# Mutating a minibinder against a DUF1488 family protein

Target, a DUF1488 family protein from Pseudomonadota: MAPWPCDGGLCFTVYVDGVRVTAHATAATLQLHFDAPNPGDAALARAFYAHIERLQVEAVARYRLHPNAERKVHVTGLPMT

Starting binder, 88 residues: SIEDLVDRALRVLSEEDREIFGQSIRNLVESEEDEVSDEDVKNLVFLLKAFLKDVGFEDEEMEREFIENIDEIIEYLKKVIEELRKQQ

The two are predicted to dock like this:
Amino acid sequence: MAPWPCDGGLCFTVYVDGVRVTAHATAATLQLHFDAPNPGDAALARAFYAHIERLQVEAVARYRLHPNAERKVHVTGLPMT
Amino acid sequence: SIEDLVDRALRVLSEEDREIFGQSIRNLVESEEDEVSDEDVKNLVFLLKAFLKDVGFEDEEMEREFIENIDEIIEYLKKVIEELRKQQ
């Protein structure tokens, strides 16, 4: 599914155990950890598609650690601990 | 026409952006979900808009036509995707 601009970054959907979850990556996260060269929507989208599997895997893993009623998760590109 | 506007938009994109957009379409066509949601198609059209703004529309008239007709573009692309899902 295509990502969309939200809250100074991109949002995208993942399914975690049948639950529709909204993941968010800030423009800073995409620039620092996912190779986006600037914060423009096109650059962020290109970075998203270049790293889509990594972003989706992190989103799923982070949501599983801390499920919540809002069905939201923040992706940082940093190691999970 | 909306079809002509979408065709012009795709010709303006870089090869990389067109390939990304094409993969986004294929993902919706090949999805195991029961149907294509309006939100999924809206997000797809906003991806196209982001790429067009970055590369620059051919002219201000094309940009105006795209923005003014964005709902019709969404409906057009939804119909295209639904038709492609019916094919194998």
């Amino acid at each position: 599914m295509a990502p969309w601009p939200c809250d100074g970054g991109l949002c995208f959907t993942v399914y975690v155990d049948g639950v529709r979850v909204t993941a968010h990556a800030t423009a800073a996260t995409l620039q620092l950890h996912f190779d986006a060269p600037n914060p423009g929507d096109a650059a962020l989208a290109r970075a998203f598609y270049a790293h889509i599997e990594r972003l989706q895997v992190e989103a799923v893993a982070r949501y599983r650690l801390h499920p919540n009623a809002e069905r939201k998760v923040h992706v940082t590109g940093l190691p999970m601990t | 026409s909306i079809e002509d506007l979408v065709d012009r938009a795709l010709r303006v994109l870089s090869e990389e952006d067109r390939e990304i957009f094409g993969q986004s379409i294929r993902n919706l066509v090949e999805s195991e979900e029961d149907e294509v949601s309006d939100e999924d198609v809206k997000n797809l059209v906003f991806l196209l808009k982001a790429f067009l703004k970055d590369v620059g529309f051919e002219d201000e008239e094309m940009e105006r036509e795209f923005i003014e007709n964005i709902d019709e573009i969404i409906e057009y692309l939804k119909k295209v995707i639904e038709e492609l899902r019916k094919q194998q």

The target's site comprises helical residues D41, A42, A45, R46, Y49 and I52, strand residues T13, Y15 and R20, and loop residues M1, A2, W4 and P5. The binder faces it with helices 2 and 3 and the loop between them.

All structures and binding changes here are computed predictions, not measurements. Each mutant is built on and compared with the incumbent, the best design so far.

## A50I

Problem: What is A50I likely to do to binding?

Solution: Likely enhance it greatly. In binder helix 3, A50 touches only target D41, whereas isoleucine also reaches P5 and A42. Binder L47 gains contact with target A2 as well. The larger, branched side chain probably fills space that alanine leaves empty. This mutant becomes the incumbent.

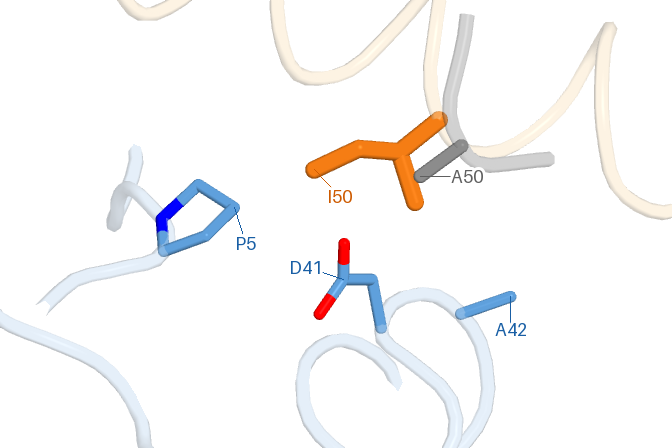
A50I beside target P5, D41 and A42, with the old side chain gray, the new one orange and target residues blue. Dashes in these pictures mark polar contacts in a single prediction; the text counts only contacts that most of the models share.

## K79R

Problem: Is K79R bad news for binding?

Solution: No, the prediction is neutral. Neither lysine nor arginine at this helix 4 position makes steady contact with the target, and the charge is unchanged. K79 stays.

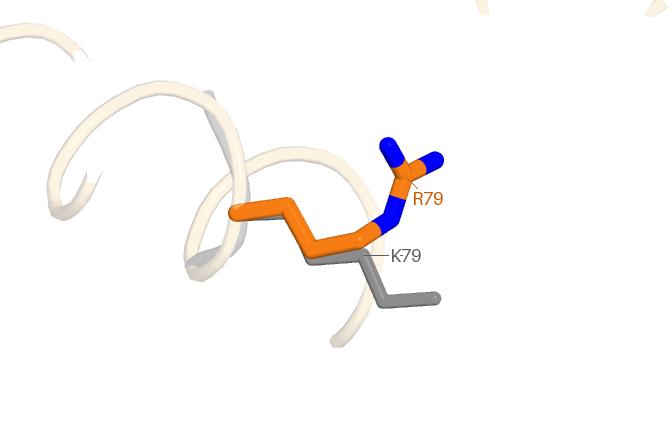
K79R, with no target residue near enough to draw.

## E39L and D40N

Problem: Would the E39L/D40N mutant outcompete the incumbent for the target?

Solution: No, it is predicted to lose. Both helix 3 acids form salt bridges with target R20. L39 only grazes that arginine, and N40 keeps just the contact with target M1. Losing both charge pairs probably explains the decline, though neither mutation is tested alone. Both are dropped.

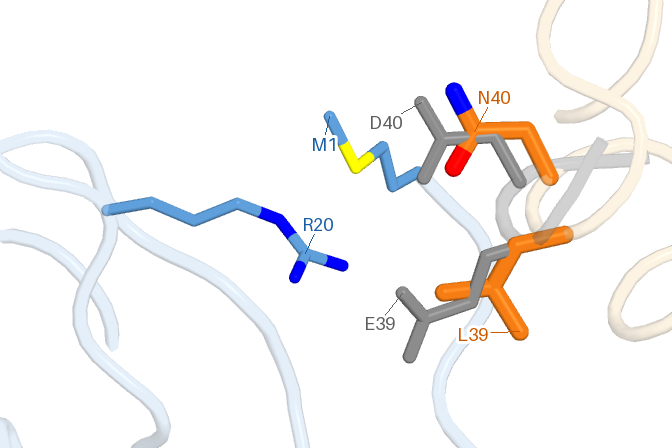
E39L and D40N near target M1 and R20.

## N27Q and N43R

Problem: How are N27Q and N43R likely to affect binding?

Solution: They likely enhance it. In helix 2, N27 hardly reaches target M1, but the longer glutamine hydrogen-bonds to its backbone. In helix 3, R43 keeps the asparagine's contact with target W4, loses A2 and brings a like charge near target R20. Binder Q23 also settles against target Y49. The new contacts may outweigh any repulsion, but the credit cannot be divided. Both mutations join the incumbent.

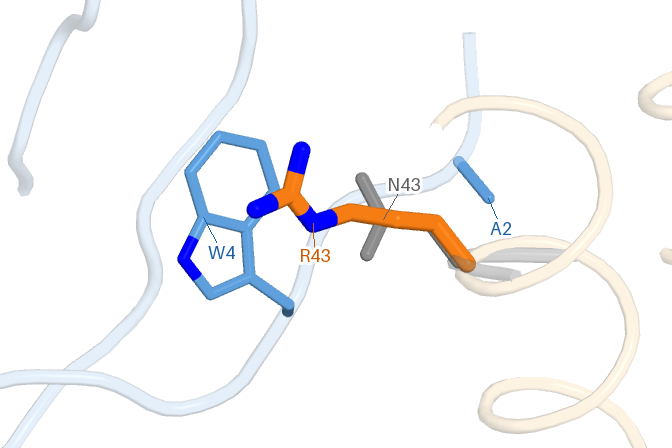
N43R beside target A2 and W4.

## K42R

Problem: Does K42R spell trouble for binding?

Solution: No, predicted binding is about the same. Although it lies in helix 3, position 42 has no lasting target contact with either side chain. Binder F46 picks up target P5, to no evident benefit. K42 stays.

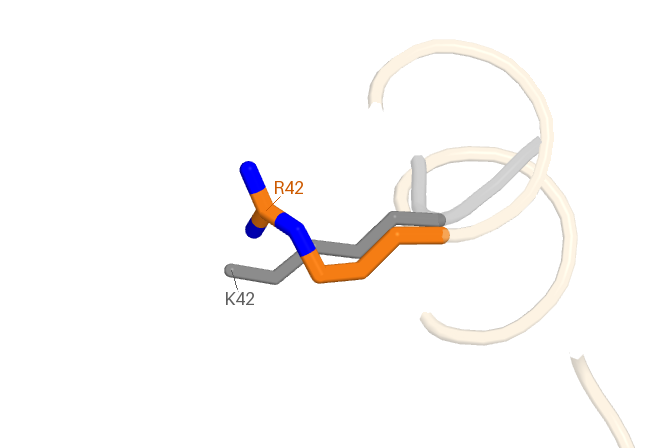
K42R, with no target residue within drawing range.

## E16R

Problem: Would the E16R mutant outcompete the incumbent?

Solution: Plausibly not; the prediction has them evenly matched. In helix 2, E16 only brushes target R46, while arginine lies against it. The added contact may be offset by bringing two positive charges together. E16 stays.

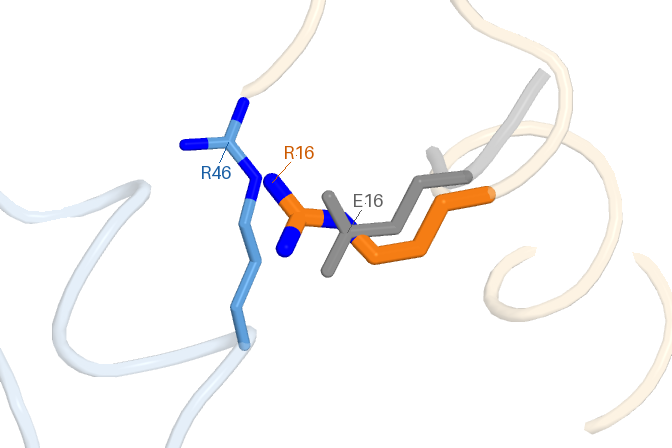
E16R next to target R46.

## R43W and D54W

Problem: What are R43W and D54W likely to do to binding?

Solution: Likely diminish it greatly. In the incumbent's helix 3, R43 rests on target W4, while D54 touches target A42 and forms a salt bridge with R46. The mutant cannot be placed reliably on the target, so its contacts are unknown. Tryptophan's bulk and the removal of the acid are both possible causes. Neither mutation is kept.

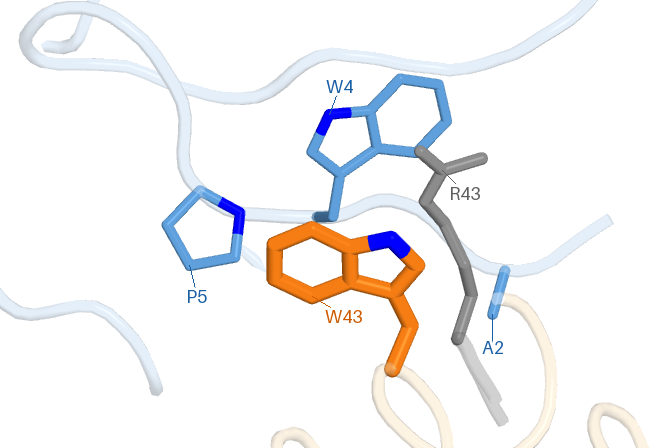
R43W with target A2, W4 and P5.

## S24A and S37N

Problem: Are S24A and S37N bad news for binding?

Solution: No, good news: predicted binding rises. In helix 2, S24 hydrogen-bonds to target Y49, which alanine barely meets. In the loop, position 37 goes from no steady contact to a glancing one with target R20. These contacts do not explain the gain. Alanine's preference for helices might contribute, but it is not tested alone. Both mutations join the incumbent.

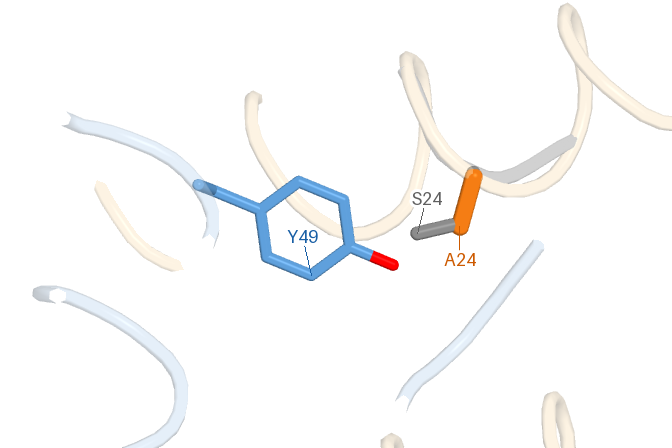
S24A beside target Y49.

## I20V and R43K

Problem: Would the I20V/R43K mutant beat the incumbent to the target?

Solution: No, it is expected to lose. In helix 2, I20 spans target R46 and Y49; the shorter valine holds only Y49, although binder F51 gains contact with R46. K43, like arginine, lies on target W4 with its charge near R20. Reduced packing at position 20 is a plausible cause, but lysine may contribute. Both are dropped.

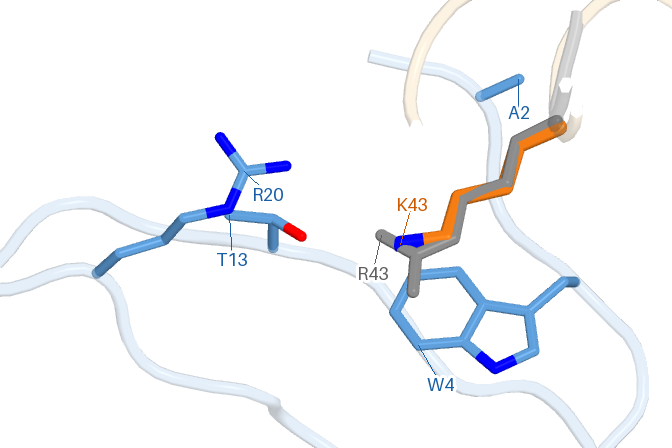
R43K among target A2, W4, T13 and R20.

## F51L

Problem: What effect is F51L likely to have on binding?

Solution: Likely little or none. In helix 3, F51 covers target A42 and A45, whereas leucine only skims A42 and R46. The thinner contact carries no clear cost, suggesting that the aromatic ring is not essential. F51 stays.

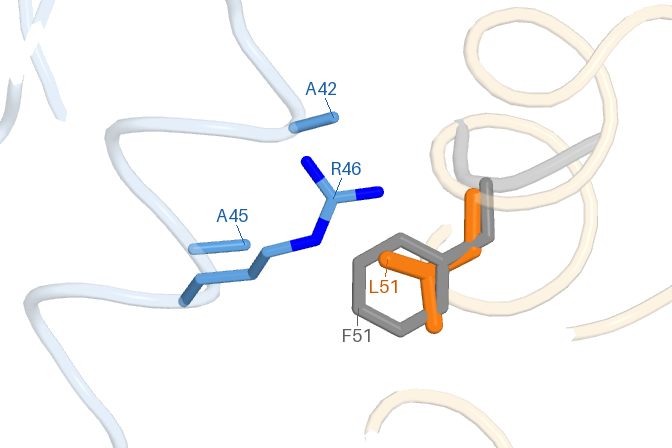
F51L near target A42, A45 and R46.

## Q23H and E33D

Problem: Do Q23H and E33D bode ill for binding?

Solution: No, the forecast is neutral. In helix 2, histidine keeps the glutamine's contact with target Y49 and adds I52. In the loop, the shorter D33 keeps the hydrogen bond to target Y15 but no longer packs against it. The effects may cancel, or both may be small. Neither mutation is kept.

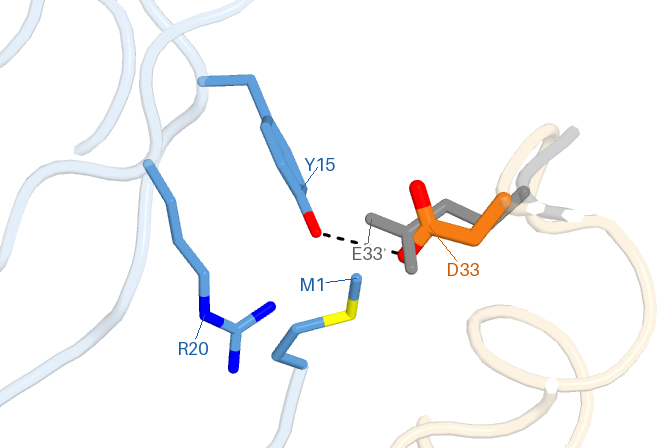
E33D with target M1, Y15 and R20.

## I20V and N37D

Problem: Would the I20V/N37D mutant outcompete the incumbent?

Solution: No, the prediction puts it behind. Loop residue D37 turns the asparagine's faint contact with target R20 into a salt bridge. V20 again keeps target Y49 but loses R46, which binder F51 picks up. Two weaker mutants now share I20V, making it the likelier culprit, although it is never isolated. Both mutations are dropped.

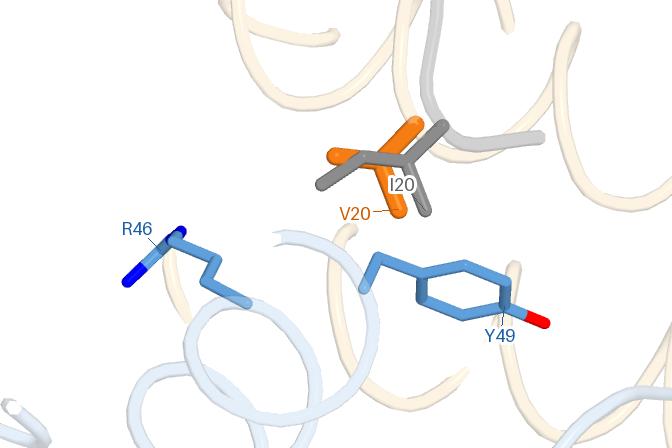
I20V beside target R46 and Y49.

## D34P

Problem: What is D34P likely to do to binding?

Solution: Likely nothing. This loop position has no steady target contact before or after, and the loop seems to tolerate proline's rigid backbone. D34 stays.

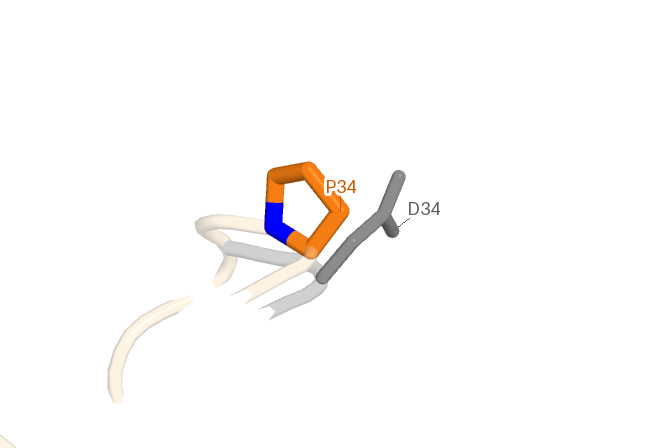
D34P, with no target residue close enough to show.

## D17W

Problem: Is D17W bad news for binding?

Solution: Yes, predicted binding suffers. In helix 2, D17 forms a salt bridge with target R46; tryptophan instead lies against A42 and R46. Binder D54 also loses its bridge to R46, binder I20 loses contact with R46, and binder F51 loses target A42. Binder E16 now packs and pairs with R46, apparently without making up the loss. The bulky ring probably disrupts the network around this arginine. D17 stays.

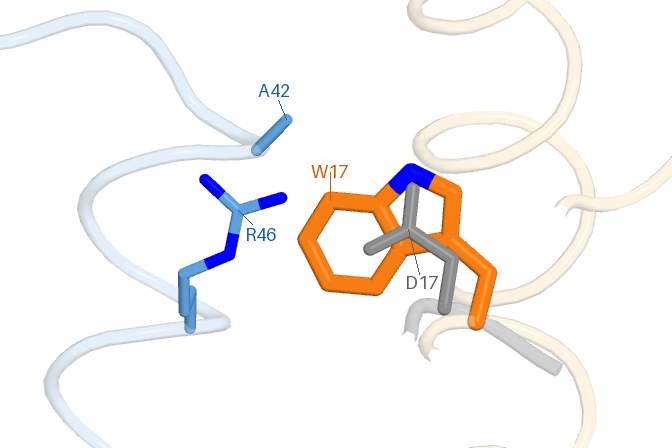
D17W next to target A42 and R46.

## E33Q

Problem: Would the E33Q mutant outdo the incumbent?

Solution: Plausibly not; they are predicted to be about level. Glutamine in this loop still rests against target Y15 but loses the glutamate's hydrogen bond. Neither that bond nor the charge appears to matter much. E33 stays.

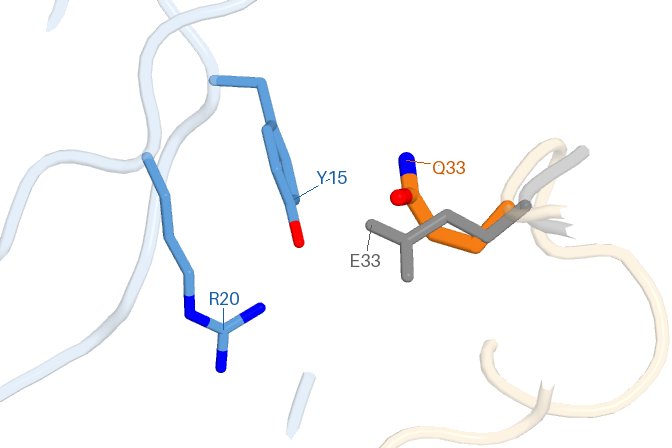
E33Q near target Y15 and R20.

## L28E and L47F

Problem: How are L28E and L47F likely to change binding?

Solution: They likely diminish it greatly. In helix 2, E28 presses on target M1, which leucine scarcely touches. In helix 3, F47 keeps target Y49 but trades A2 for A45. Binder D40 loses M1, while binder A24, L44 and F51 gain target Y49, A2 and R46, respectively. The ring may force unfavorable repacking, or the acid may suit nonpolar M1 poorly; the pair does not separate these explanations. Both are dropped.

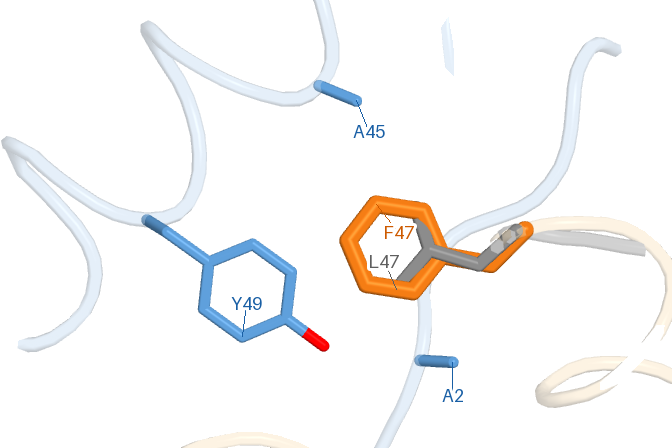
L47F among target A2, A45 and Y49.

## The final design

The best design carries S24A, N27Q, S37N, N43R and A50I. It is predicted to bind far better than the starting binder, with a confidently modelled interface.

Final binder: SIEDLVDRALRVLSEEDREIFGQAIRQLVESEEDEVNDEDVKRLVFLLKIFLKDVGFEDEEMEREFIENIDEIIEYLKKVIEELRKQQ

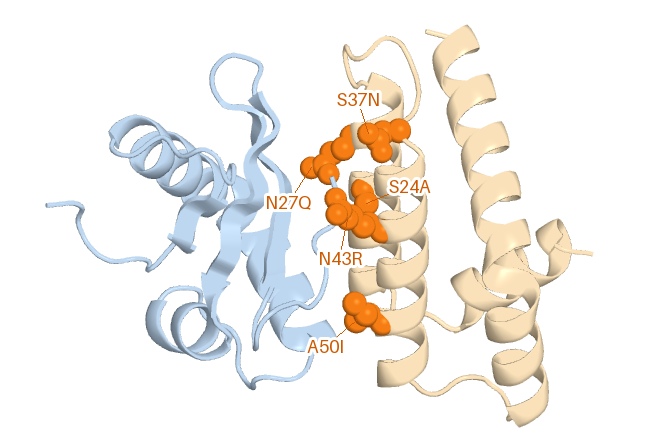
The final complex, with the target pale blue, the binder pale orange and side chains that differ from the start as orange spheres.

## What this target wants

The predictions favor well-fitted nonpolar side chains. The clearest case is binder I50 against target P5, D41 and A42. Binder I20, spanning target R46 and Y49, and L47, spanning target A2 and Y49, also look worth keeping, though that evidence comes from paired mutations.

They also favor acids facing the target's arginines: binder D17 and D54 at R46, and D40 at R20. Binder E39 is retained too, although its bridge to R20 is not evident in the final model. Binder Q27 at the target's M1 backbone and R43 on W4 are favored as a pair, as are binder A24 and N37. Binder positions 16, 23, 33, 34, 42, 51 and 79 tolerate the substitutions tried.

The predictions argue against tryptophan at binder position 17, tryptophans at 43 and 54 together, removing both acids at 39 and 40, combining L28E with L47F, and probably shortening I20. A new contact is not enough to improve predicted binding when the mutant gives up established packing or charge pairs.